Scientist: The target is an OB-fold domain-containing protein from Halopseudomonas xinjiangensis: MPIRPDAEYQEHLKQGQFKLQRSRASGGYLFYPRVLEPATGNTDLEWTDASGLGTIYSVTIIRPKPPAEPYNVALVELDEGPRMMTRIDGIPVDQIRIGTRVKVLITSNEDQHFVVFEPIDNKVQKTP

The starting antibody Fv, numbered sequentially along each chain, is: VH: QVQLQQSGSELVRPGASVKLSCKASGYTFTYYSIHWVKQRPGQGLEWIGTIVPRSGTLYYDEKFKNKATLTVDTSSSTAFMQLSSLTSEDSAVYFCTRIPAYPFLKNARTYWGQGTLVTVSA VL: QAVVTQESALTTSPGETVTLTCRSSTGAVTEDNYVNWVQEKPDHFFTGLIGDTTNREPGVPARFSGSLIGHKAALTITGAQTEDESVYFCALWIDNAYVFGGGTKLTVL

Colleague: All structures and outcomes here are predicted rather than measured, so real binding may differ.

Scientist: What does VH Pro103Gly do in the first round?

Colleague: It brings a large predicted loss. This CDR-H3 proline rests against target Pro64, Ala68 and Tyr71, and with glycine the antibody cannot be placed reliably. Removing the ring probably costs both packing and loop rigidity.

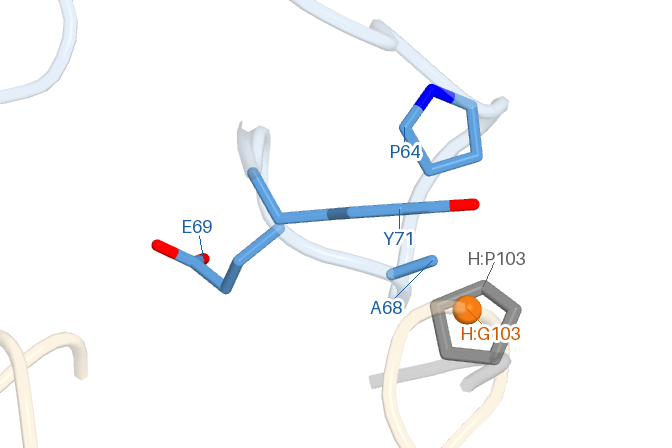
VH Pro103Gly near target Pro64, Ala68 and Tyr71, with the old side chain gray, the new one orange and target residues blue. In every panel, a dashed line is a polar contact in that particular model; the text follows the consensus of the predictions, so the two can differ.

Scientist: What about VH Arg54Tyr + Leu105Phe?

Colleague: Computed binding goes down sharply. Tyrosine cannot replace the salt bridge from VH Arg54, in CDR-H2, to target Asp89, and phenylalanine adds bulk where VH Leu105 only grazes target Asn109. No dependable complex emerges, and either mutation could be responsible.

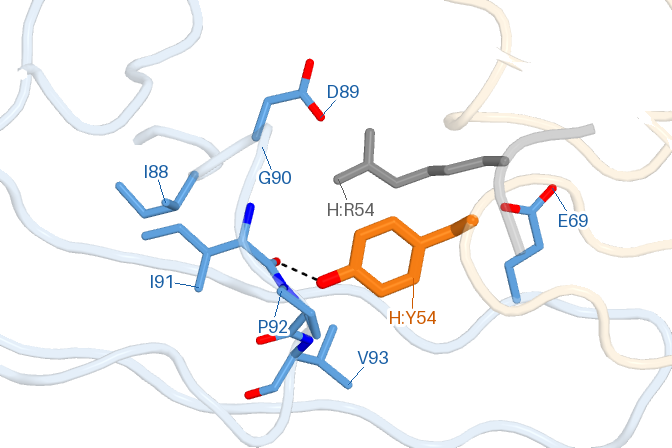
VH Arg54Tyr near target Glu69 and Asp89.

Scientist: And VH Pro103Thr?

Colleague: That is a predicted gain, and it becomes the baseline. Threonine keeps the contact with target Pro64 but gives up those with Ala68 and Tyr71, so the contacts alone don't explain the improvement. A small branched side chain may support the loop in a more suitable shape.

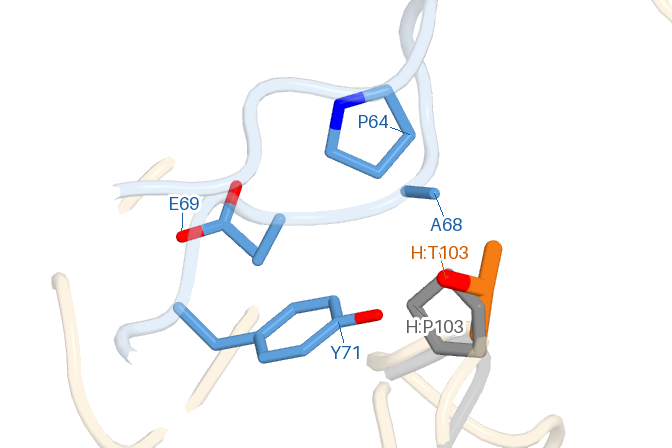
VH Pro103Thr beside target Pro64, Ala68 and Tyr71.

Scientist: From that baseline, how does VH Thr103Gly + VL Val35Ala fare?

Colleague: It is expected to hurt badly. Glycine removes the side chain touching target Pro64, and the binding mode becomes uncertain. That echoes the earlier glycine, though shrinking VL Val35, which has no consistent target contact, may also contribute.

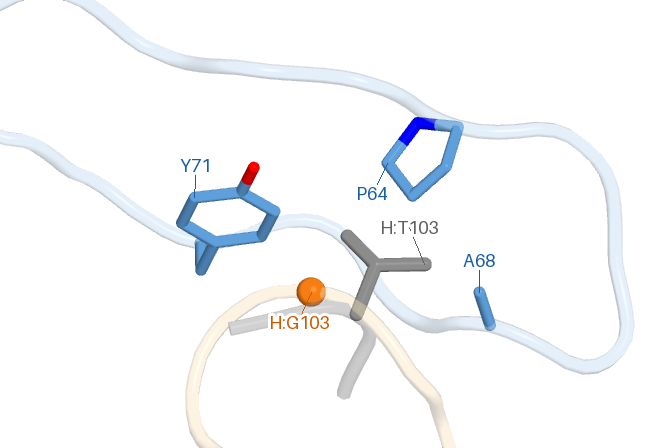
VH Thr103Gly with target Pro64, Ala68 and Tyr71.

Scientist: What happens with VH Phe104Leu?

Colleague: Predicted binding is greatly reduced. This CDR-H3 ring lies against target Tyr71 and Arg87, and leucine yields no trustworthy arrangement. Aromatic and guanidinium groups both pair well with a flat ring, so hydrophobicity alone seems insufficient.

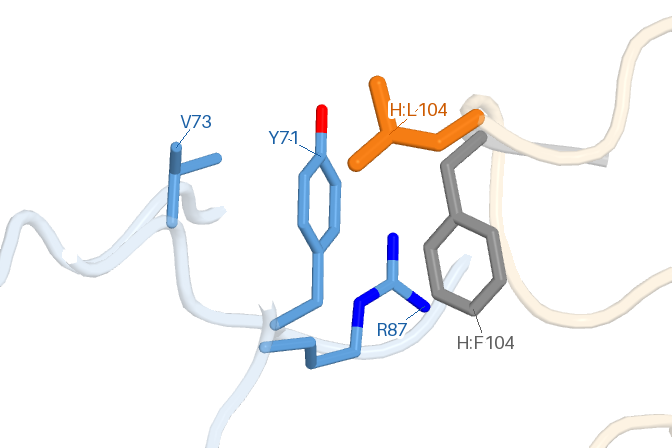
VH Phe104Leu beside target Tyr71, Val73 and Arg87.

Scientist: And VH Tyr31Val, in CDR-H1?

Colleague: It is predicted to impair binding severely. Tyrosine lies against target Asn109 and Phe114, and valine is probably too short to reach them. The resulting complex is too uncertain to confirm that.

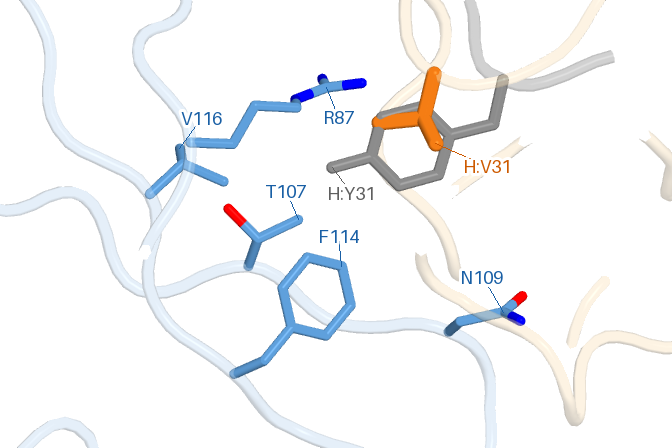
VH Tyr31Val near target Thr107, Asn109 and Phe114.

Scientist: How about VH Tyr102Phe + Thr103Val?

Colleague: Computed binding goes down. Phenylalanine still meets target Glu69 and Tyr71, while valine keeps target Pro64 and adds Tyr71, so lost packing is no explanation. Each mutation removes a hydroxyl, which may matter for solvation or loop shape, but their effects cannot be separated.

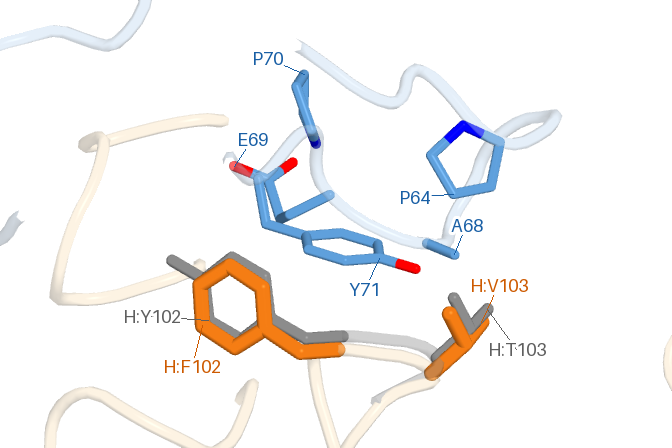
VH Tyr102Phe + Thr103Val with target Pro64, Glu69 and Tyr71.

Scientist: What comes of VH Arg98Asn + VL Tyr34Ile?

Colleague: Predicted binding is essentially unchanged, and the baseline stays. VH Asn98 loses the salt bridge to target Glu110. In CDR-L1, VL Ile34 still touches target Pro67 but cannot hydrogen-bond to the backbone of target Lys65. Both polar links appear dispensable, at least in this combination.

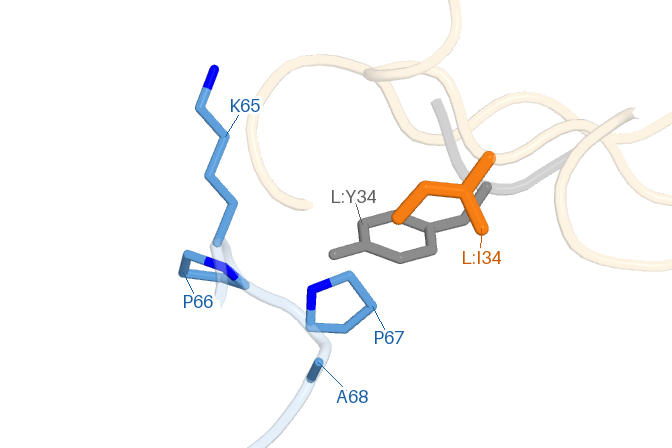
VL Tyr34Ile beside target Lys65, Pro66 and Pro67.

Scientist: And VH Thr28Gln + Phe104Gln?

Colleague: The pair gives a large predicted loss. In CDR-H1, VH Gln28 keeps the hydrogen bond to the target Ser108 backbone and adds links to target Thr107 and Asn109, while VH Tyr27 picks up target Glu110. However, VH Gln104 retains target Tyr71 and loses Arg87. Given the leucine result, the missing ring is the likelier cause, though this round does not isolate it.

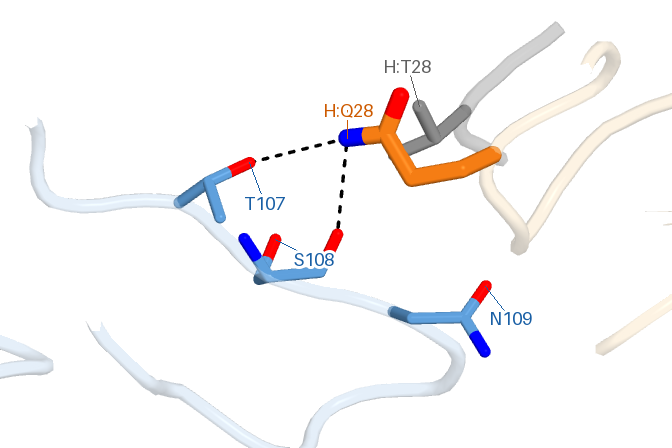
VH Thr28Gln with target Thr107, Ser108 and Asn109.

Scientist: What does VH Gly26Arg do?

Colleague: Computed binding holds about level, so the mutation is not kept. This CDR-H1 glycine only brushes target Glu110, and arginine finds no lasting partner. A nearby opposite charge does not guarantee a salt bridge.

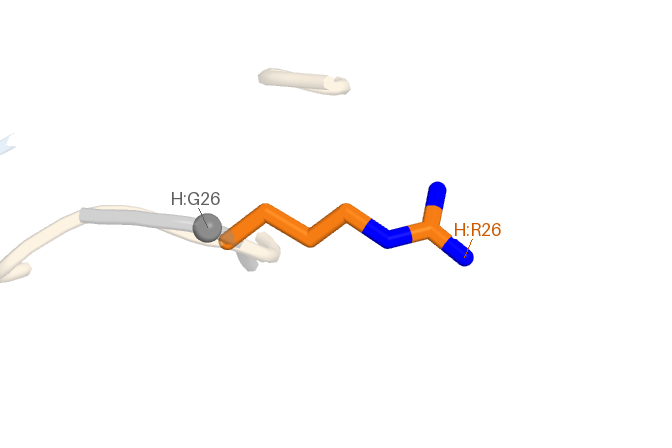
VH Gly26Arg, with no target residue close enough to be drawn.

Scientist: How does VH Phe104Leu + VL Asp32Phe turn out?

Colleague: Predicted binding falls steeply, with no reliable placement on the target. The ring against target Tyr71 and Arg87 is gone, as is the CDR-L1 carboxylate that pairs with target Lys65. Leucine alone already does comparable damage, so this says little about the salt bridge.

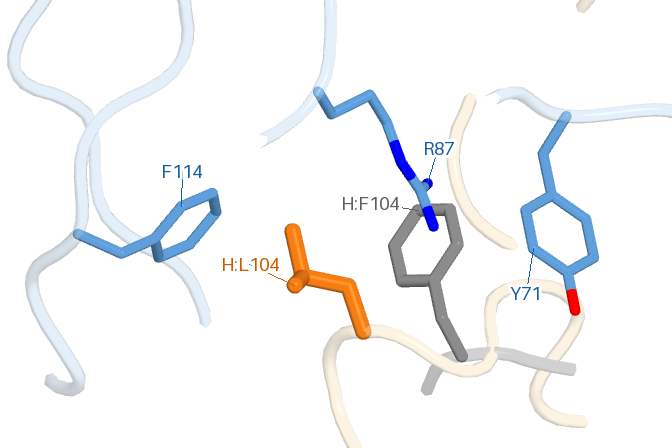
VH Phe104Leu near target Tyr71, Arg87 and Phe114.

Scientist: What about VH Tyr31Phe + Tyr102Leu?

Colleague: Together they are expected to hurt a great deal. VH position 31 loses its hydroxyl beside target Asn109 and Phe114, and VH position 102 loses its aromatic ring against target Glu69 and Tyr71. The complex is left ill-defined, and either change could explain it.

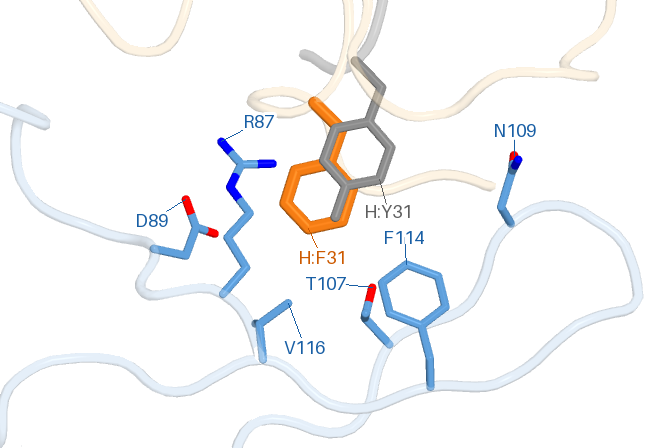
VH Tyr31Phe beside target Thr107, Asn109 and Phe114.

Scientist: And VH Phe104Trp + Tyr111Asn?

Colleague: Predicted binding is improved, and both mutations join the baseline. Tryptophan keeps target Tyr71 and Arg87 and also reaches Phe114, whereas VH position 111 has no persistent target contact before or after. The broader ring is a plausible cause, but neither mutation is tested alone.

Other contacts shift too. VH Tyr31 trades packing against target Asn109 for a hydrogen bond to Thr107, VH Leu105 settles against target Asn109, and VH Arg109 gains a backbone hydrogen bond with target Glu110. That glutamate loses its contacts with VH Val2 and Tyr32.

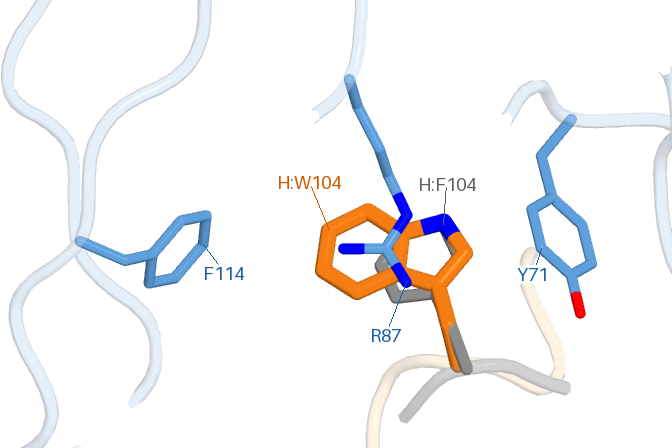
VH Phe104Trp with target Tyr71, Arg87 and Phe114.

Scientist: What follows from VH Ala108Thr?

Colleague: There is no clear predicted change, so the baseline stands. This CDR-H3 alanine only skims target Asn109 and Glu110, while threonine hydrogen-bonds to the latter. VH Val2 regains target Glu110, and VH Thr28 and Tyr31 engage target Asn109. In exchange, VH Tyr31, Trp104 and Leu105 let go of target Thr107, Phe114 and Asn109, respectively. The gains and losses may simply cancel.

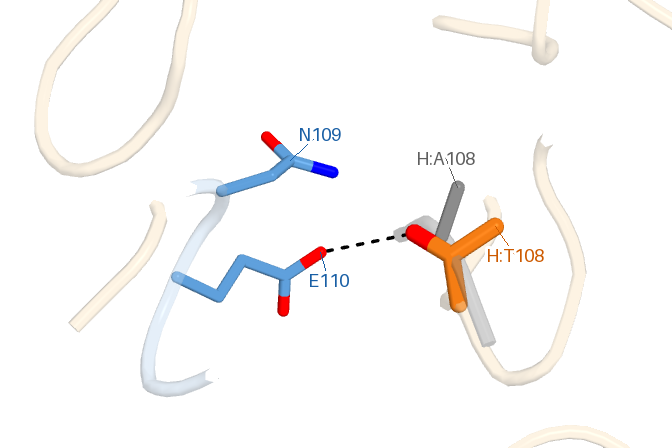
VH Ala108Thr beside target Asn109 and Glu110.

Scientist: And VH Tyr31Asp + Ser55Ala?

Colleague: Computed binding drops a long way. VH Asp31 holds neither target Thr107 nor Phe114, and a short, charged side chain probably suits that aromatic surface poorly. VH Ala55 loses the hydrogen bond to target Glu69, although VH Thr57 supplies another. VH Trp104 also parts from target Phe114, and VH Arg109 from target Glu110. The earlier valine result points toward the tyrosine without ruling out the serine.

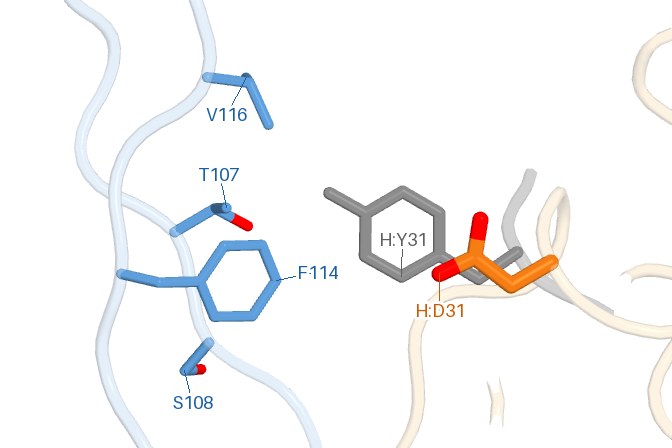
VH Tyr31Asp near target Thr107, Phe114 and Val116.

Scientist: Which design comes out best overall?

Colleague: The one carrying VH Pro103Thr + Phe104Trp + Tyr111Asn. Its predicted binding is far better than the starting design's, with moderate confidence in the interface. Its sequence is: VH: QVQLQQSGSELVRPGASVKLSCKASGYTFTYYSIHWVKQRPGQGLEWIGTIVPRSGTLYYDEKFKNKATLTVDTSSSTAFMQLSSLTSEDSAVYFCTRIPAYTWLKNARTNWGQGTLVTVSA VL: QAVVTQESALTTSPGETVTLTCRSSTGAVTEDNYVNWVQEKPDHFFTGLIGDTTNREPGVPARFSGSLIGHKAALTITGAQTEDESVYFCALWIDNAYVFGGGTKLTVL

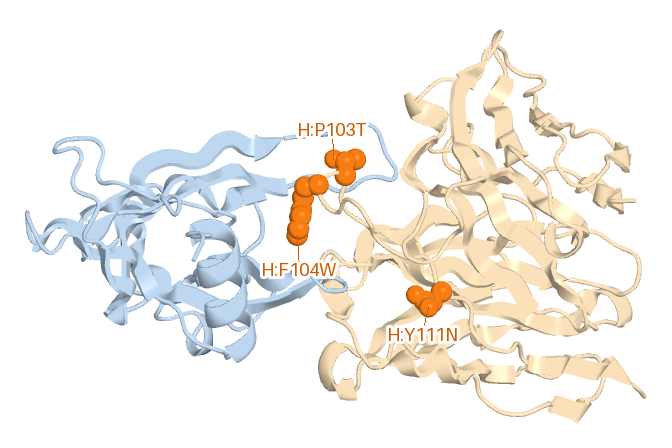
The whole final complex, with the target pale blue, the binder pale orange and the side chains that differ from the start as orange spheres.

Scientist: So what does this target want from a binder?

Colleague: The predictions favor a broad aromatic ring at VH 104 against target Tyr71, Arg87 and Phe114, and tyrosine at VH 31 beside target Thr107 and Phe114. They also favor threonine at VH 103 against target Pro64, and probably tyrosine at VH 102, which is only changed in pairs.

Around that core, VH Arg54 and VL Asp32 complement target Asp89 and Lys65, and VL Trp93 covers target Pro66 and Pro67, though their individual worth is untested. Avoid glycine at VH 103 and smaller, nonaromatic side chains at VH 31 or 104. Extra polar contacts alone bring no predicted gain here, so preserve the aromatic packing first.